# Substitutions in a minibinder against a Hint domain protein

The target was a Hedgehog/Intein (Hint) domain-containing protein from Alphaproteobacteria.

Target sequence, possibly a single domain: MPILDIFDDHHNGLTGPICGGFDVTPDDATDLPQMTRGVMVGSVGDVAVVLKSGDAITLPALSPGVIYPVRITRVLATGTTASGIKGLI

Starting minibinder: GKKKYSDFLFYNLKTGEEYDYDESYLEIAEKIPEGMYNFPVAFASEENKKNALKSFKAIAKELGKKAETSPEAAEQAAIYKNLAKVGEKKEKSS

Folding the sequences together gives this model.
């Protein structure tokens, strides 16, 4: 039997714990598979992103081991120097 | 209880108010008003913590540049300002 999750029928709102994630390949033309609730990096560096609003900003000098709460739809190749980027949902 | 989970704190990212994690997480989550955000504060080292606090402030600054034309950027800038404020407060008190 798989592990029972007693919260399986609850909505996981914006403030709920992170429950999923995906690897990010920065790409100026391609949206992420899902809008994130958080971002992590594997190396120190900048991450250029497109916010839910459509605005492009650079998140400067992100550190590994930190969950950055941010709603983004794209990670741009131009301006991104960090590697090992994860989108969290 | 053990002390290894004392670094898992929950913050209301809009106000900077913190709540200790305990075995009653579901009860806390149901009672916390809209705007409560989970932010696990688990740092691998003191250097990691200092770098994280610096990055929160830098992110708030970058988001602030968009805040007057983007309500979403304004909201996220406030979140990062509160993260930086909570981190400074926690350093001082512990």
């Amino acid at each position: 039997m798989p592990i029972l999750d007693i919260f399986d029928d609850h909505h996981n709102g914006l403030t709920g714990p992170i429950c999923g994630g995906f690897d990010v390949t920065p790409d100026d033309a391609t949206d992420l598979p899902q809008m994130t609730r958080g971002v992590m990096v594997g190396s120190v560096g900048d991450v250029a992103v497109v916010l839910k609003s459509g605005d492009a900003i650079t998140l400067p000098a992100l550190s590994p081991g930190v969950i950055y709460p941010v709603r983004i739809t794209r990670v741009l190749a131009t301006g991104t120097t960090a590697s090992g980027i994860k989108g969290l949902i | 209880g053990k002390k290894k989970y004392s670094d898992f704190l929950f913050y209301n990212l809009k106000t900077g108010e913190e709540y200790d994690y305990d075995e009653s997480y579901l009860e806390i989550a149901e009672k916390i008003p809209e705007g409560m955000y989970n932010f696990p504060v688990a740092f691998a080292s003191e250097e990691n913590k200092k770098n994280a606090l610096k990055s929160f402030k830098a992110i708030a600054k970058e988001l602030g540049k968009k805040a007057e034309t983007s309500p979403e950027a304004a909201e996220q800038a406030a979140i990062y300002k509160n993260l930086a404020k909570v981190g400074e407060k926690k350093e001082k008190s512990s």

The structures and binding effects reported here, however plausible, were computed rather than measured.

## A58D+L63K

The A58D+L63K variant was compared with the starting design, the initial parent sequence, and its predicted binding was worse. Binder Ala58 had rested against target Pro60, and binder Leu63 against target Ile57. The variant could not be placed reliably, perhaps because charges suited these nonpolar contacts poorly.

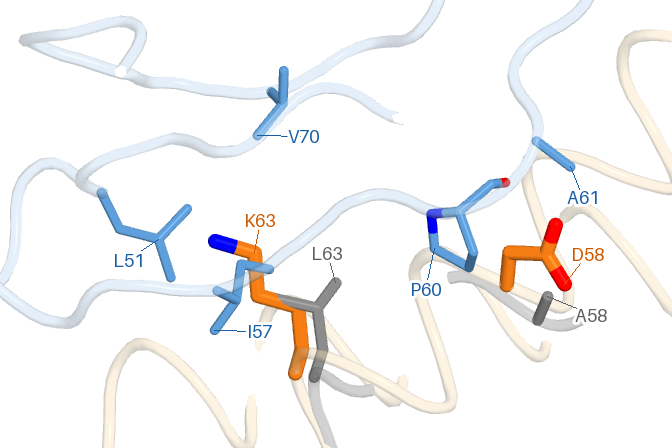
A58D+L63K laid onto the parent's pose near target Ile57 and Pro60, with old side chains gray, new ones orange and target residues blue. These views use one predicted model apiece and draw its polar contacts as dashes; a bond that most other predictions lack is treated as absent in the text.

## Y25N+N38E

In the Y25N+N38E variant, modelled recognition of the target was about unchanged. Binder position 25 lost its contact with target Pro17, and position 38 its backbone hydrogen bond with target Thr15. Binder Glu72 also lost a hydrogen bond, while a new one from binder Gln76 to the target Arg71 backbone may have compensated. The parent sequence was kept.

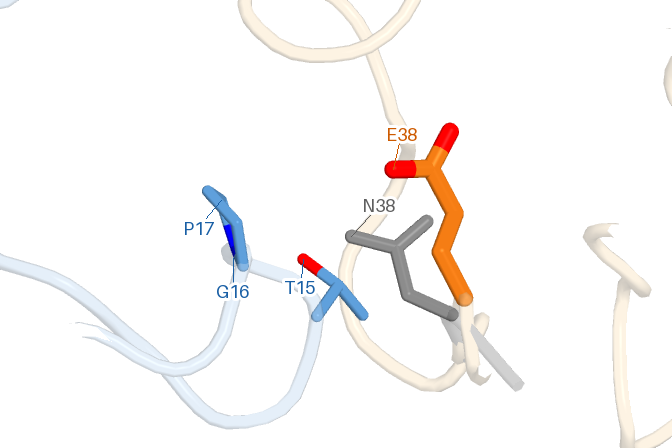
N38E beside target Thr15, Gly16 and Pro17.

## M36G+Y80F

In the predictions, M36G+Y80F appeared neutral, and it was not adopted. Binder residue 36 only grazed target Thr15 in either form. Lacking the tyrosine hydroxyl, binder Phe80 gave up a hydrogen bond to the target Pro69 backbone, but its ring stayed against Tyr68 and Pro69 and reached Val70, possibly an even trade.

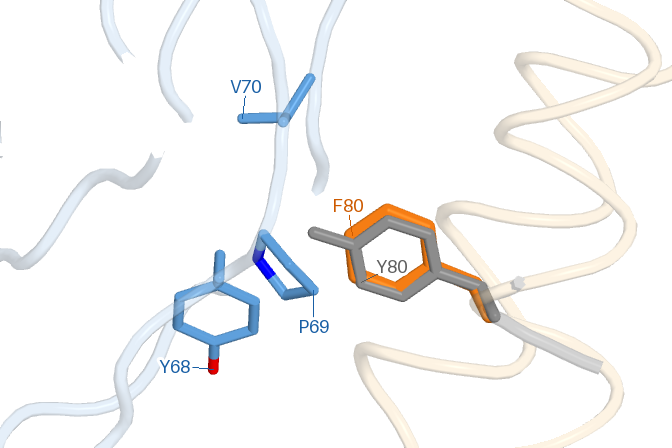
Y80F with target Tyr68, Pro69 and Val70.

## N51Q+S55F

Set against the parent sequence, N51Q+S55F was predicted to bind worse. Binder Asn51 had only brushed target Ser63, whereas binder Ser55 had touched and hydrogen-bonded to target Tyr68. No dependable complex emerged. Phenylalanine could not supply that bond and may have crowded the site, though its effect was not isolated.

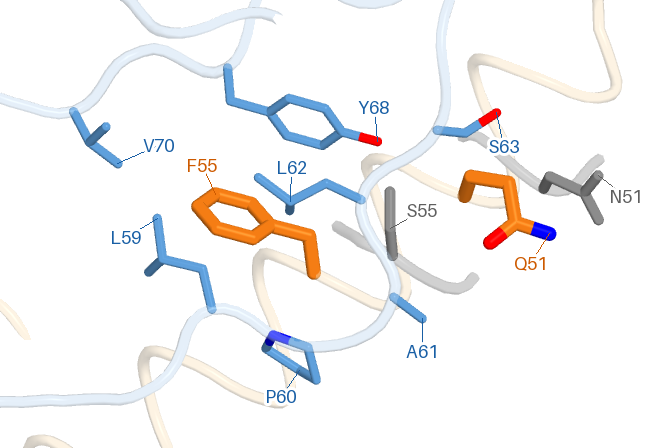
N51Q+S55F near target Leu62, Ser63 and Tyr68.

## L63Y+K66F

With L63Y+K66F, computed recognition was poorer. Binder Leu63 had contacted target Ile57, and binder Lys66 had lain against target Asp55. The variant's placement was uncertain, but a hydroxyl in a nonpolar patch and the loss of a positive charge beside aspartate were both plausible costs.

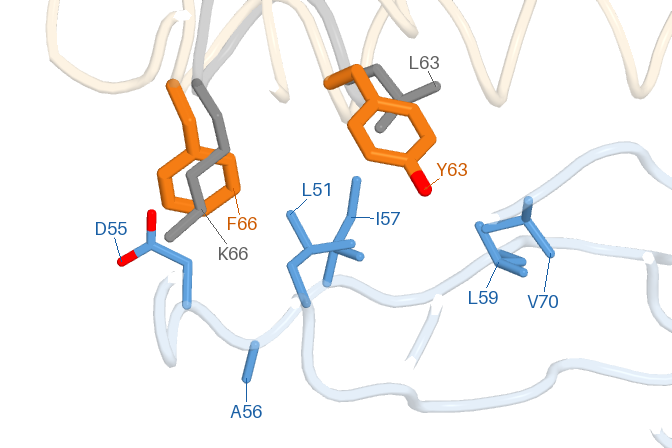
L63Y+K66F near target Leu51, Asp55 and Ile57.

## E72D+Y80F

As modelled, E72D+Y80F seemed to leave binding much the same, so the parent sequence stood. Binder Glu72 had formed a salt bridge with target Lys52 and a hydrogen bond to the Ser53 backbone; the shorter aspartate scarcely reached either. New contacts from binder Phe80 to target Val70 and binder Gln76 to target Arg71 may have offset the losses.

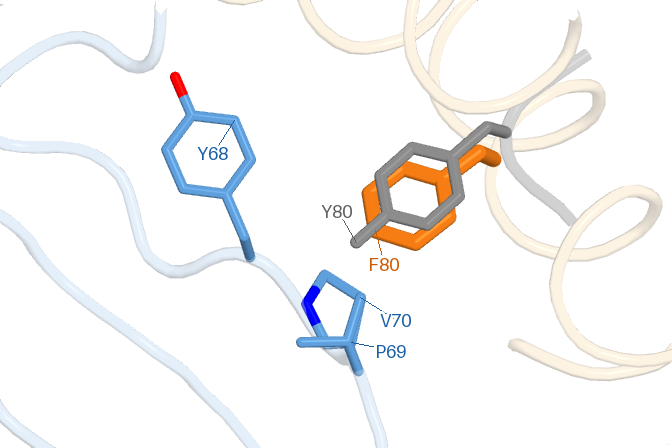
Y80F beside target Tyr68, Pro69 and Val70.

## E72Q+A73P

The E72Q+A73P variant was judged worse than the parent sequence in predicted binding, and its position on the target was unresolved. Glutamine removed the charge that had paired with target Lys52. Binder Ala73 had hardly met target Leu51, but proline, which lacks a backbone amide hydrogen, may have disturbed the binder's fourth helix.

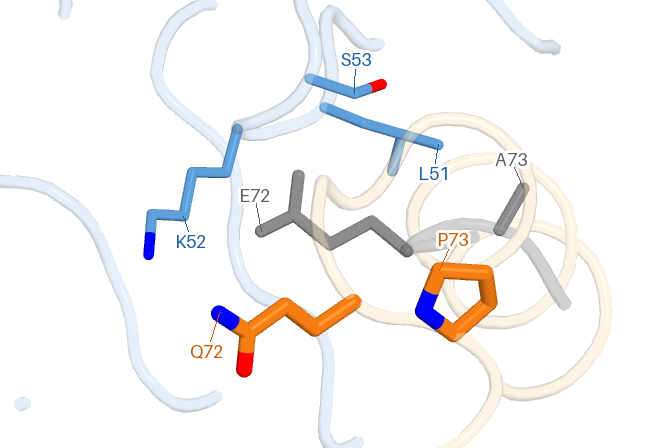
E72Q+A73P laid onto the parent's pose, with target Leu51, Lys52 and Ser53.

## K66R+Y80K

Recognition of the target was expected to be poorer in K66R+Y80K, which yielded no trustworthy bound structure. Arginine preserved the positive charge that had sat by target Asp55. Lysine, the more drastic change, replaced a ring lying on target Tyr68 and Pro69 with a flexible charged chain, although either substitution could have contributed.

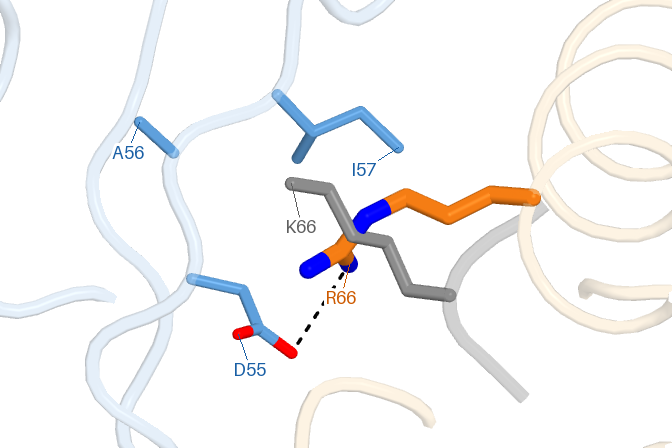
K66R near target Asp55, Ala56 and Ile57.

## E72A+Y80S

By the calculations, E72A+Y80S appeared to compromise binding. Alanine could not replace the binder's salt bridge to target Lys52, and serine offered little surface for target Tyr68 and Pro69. The variant had no well-defined placement, suggesting that the fourth helix had lost too much of its hold.

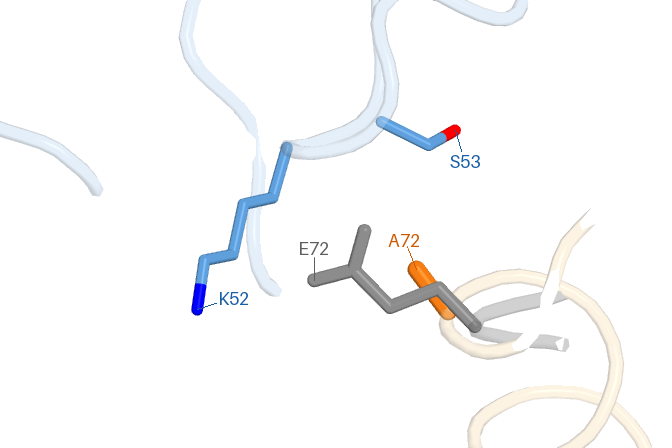
E72A with target Lys52 and Ser53.

## K3Y+E91L

The K3Y+E91L variant was predicted to bind better and became the parent sequence. Neither binder position, 3 in a loop or 91 in the fourth helix, touched the target consistently before or after. Binder Asn48 even lost its hydrogen bond to the target Pro64 backbone, so the contacts did not explain the gain.

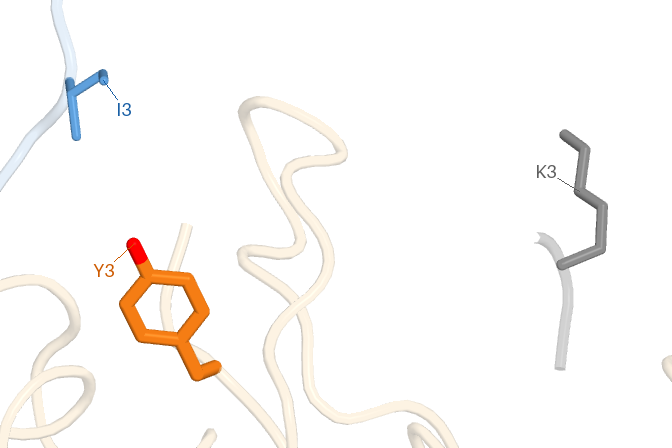
K3Y with target Ile3, the old binder laid onto the new pose.

## P40A+Y80F

In P40A+Y80F, modelled recognition was far better, and both substitutions were carried forward. Binder Pro40 had only skimmed target Ile67, whereas Ala40 formed a backbone-to-backbone hydrogen bond with it, plausibly because alanine has the amide hydrogen that proline lacks. Binder Phe80 again added target Val70.

The binder also shifted, bringing its Tyr25 against target Pro69 and Arg71 and into a hydrogen bond with the target Arg37 backbone. The earlier neutral variants containing Y80F hinted that Ala40 mattered, but it was never tested alone.

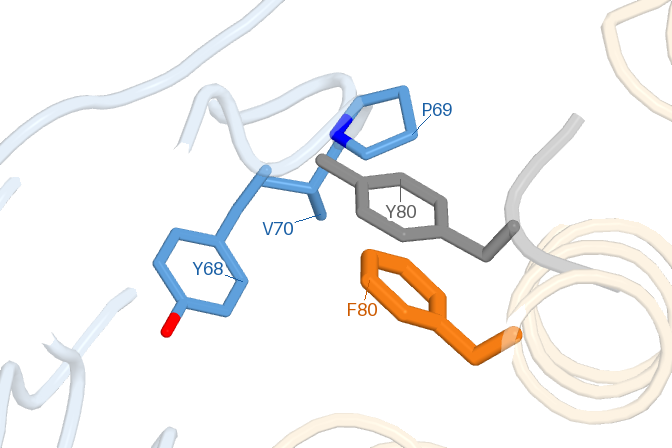
Y80F alongside target Tyr68, Pro69 and Val70.

## F56Y+G87A

In the predictions, F56Y+G87A appeared to weaken binding. Binder Tyr56 kept the ring's contacts with target Val66 and Tyr68 and added a hydrogen bond to the Ile67 backbone; binder residue 87 had no lasting contact either way. However, the binder moved and its Tyr25 let go of target Arg37, Pro69 and Arg71, which may have outweighed the new contacts.

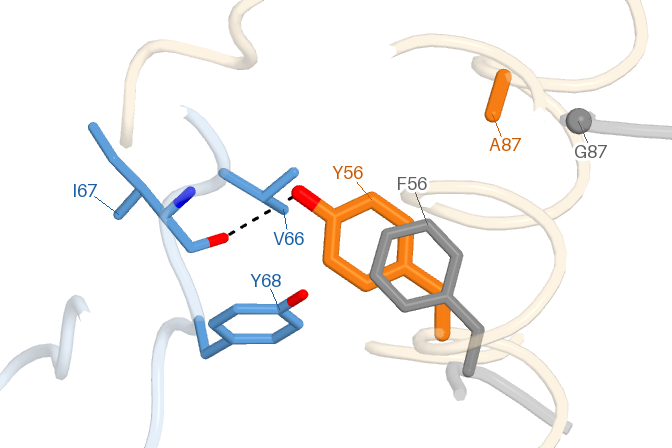
F56Y+G87A with target Val66, Ile67 and Tyr68.

## Y11L+F43Y

Compared with the parent sequence, Y11L+F43Y had worse computed binding. Binder Phe43 had touched target Gly65 and shared a backbone hydrogen bond with it; Tyr43 kept neither. In the shifted complex, binder Tyr25 and Met36 also left target Pro69. Binder residue 11 made no stable target contact in either form, though it might have affected the fold.

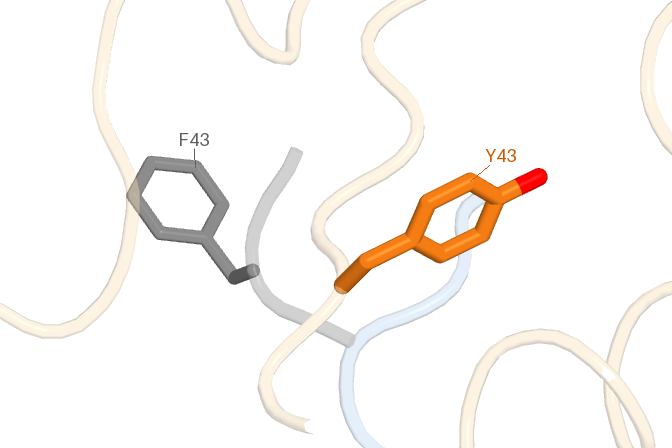
F43Y, the old binder laid onto the new pose, with no target residue near enough to draw.

## Y21E+A44V

In Y21E+A44V, predicted recognition was far poorer. Binder Tyr21 had lain against target Arg37 and made a backbone hydrogen bond to Arg71, while binder Ala44 had paired backbones with target Gly65. Both positions disengaged as the binder moved, and its Tyr25 lost contacts too. Glutamate apparently did not replace the ring despite complementing arginine's charge, and branched valine may have hindered close backbone approach.

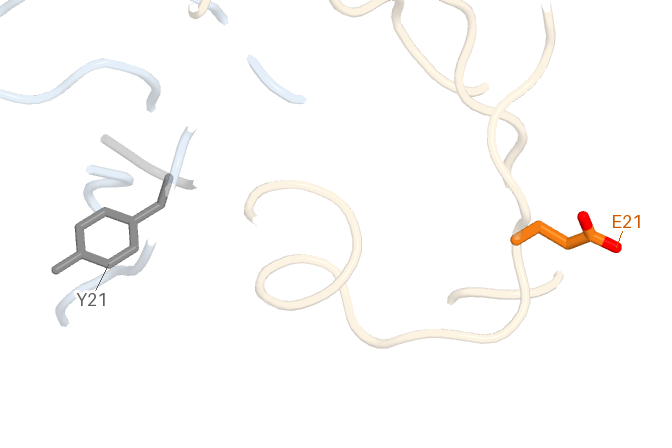
Y21E, the old binder laid onto the new pose, with no target residue within drawing range.

## Y21W+L83K

As modelled, Y21W+L83K appeared to compromise binding severely. Binder Trp21 retained neither of tyrosine's contacts, and binder Tyr25 again lost target Arg37, Pro69 and Arg71 as the pose changed. Binder Lys83 still touched target Pro69, as leucine had. The larger ring may have fitted poorly, or the charge may have been costly beside proline.

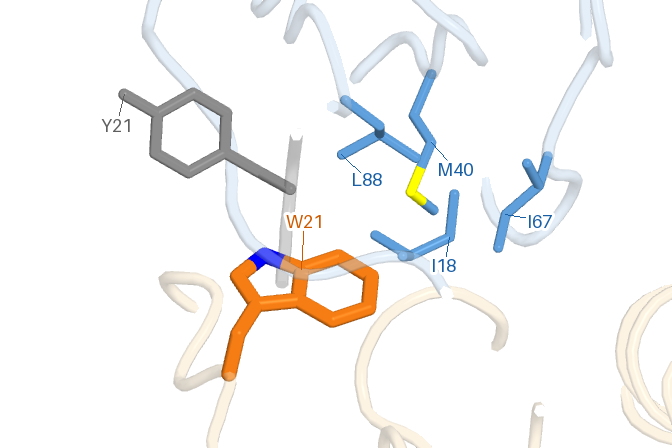
Y21W with target Ile18, Met40, Ile67 and Leu88, the old binder laid onto the new pose.

## F56Y+L63F

Against the parent sequence, F56Y+L63F was predicted to bind better, and it was adopted. Binder Leu63 had contacted target Leu51 and Ile57; Phe63 also reached Leu59 and Val70. Binder Tyr56 stayed on target Val66 and Tyr68. As the pose adjusted, binder Glu72 gained hydrogen bonds to target Lys52 and Ser53, while binder Gln76 lost its bond to target Arg71. Since F56Y had earlier accompanied a decline, fuller hydrophobic packing by Phe63 was a plausible but unproven explanation.

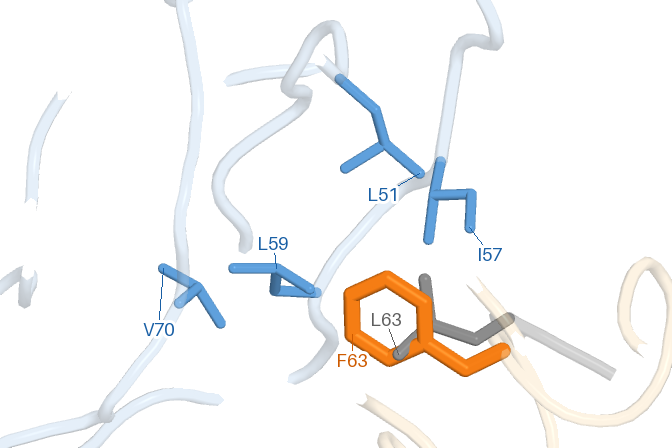
L63F among target Leu51, Ile57, Leu59 and Val70.

## Final sequence and design guidance

The best design combined K3Y+P40A+F56Y+L63F+Y80F+E91L and was predicted to bind far better than the start.

Final sequence: GKYKYSDFLFYNLKTGEEYDYDESYLEIAEKIPEGMYNFAVAFASEENKKNALKSYKAIAKEFGKKAETSPEAAEQAAIFKNLAKVGEKKLKSS

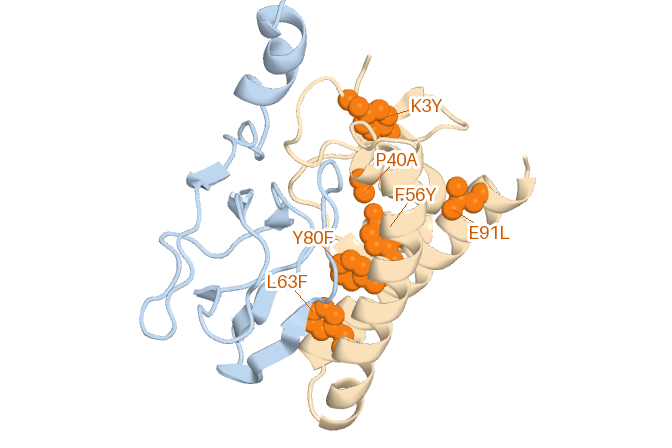
The final complex, target pale blue and binder pale orange, with side chains that differ from the start as orange spheres.

The predictions favored hydrophobic coverage of the target from Leu51 to Val70. Binder Phe63, Ile59, Tyr56, Phe80 and Leu83 supplied much of it, with phenylalanine or tyrosine accommodated at 56 and 80. They also favored alanines at binder positions 40 and 44, pairing backbones with target Ile67 and Gly65, and tyrosines at 21 and 25 against target Arg37. Polar support came from binder Asp22 at target Arg37, Ser55 at target Tyr68, Lys66 at target Asp55 and Glu72 at target Lys52 and Ser53.

The predictions disfavored variants with charge at binder positions 58, 63, 80 or 83, added bulk at 44 or 55, tyrosine at 43 or 63, proline at 73, serine at 80, or a replacement for Tyr21. Because substitutions came in pairs, each of these cautions remained an inference.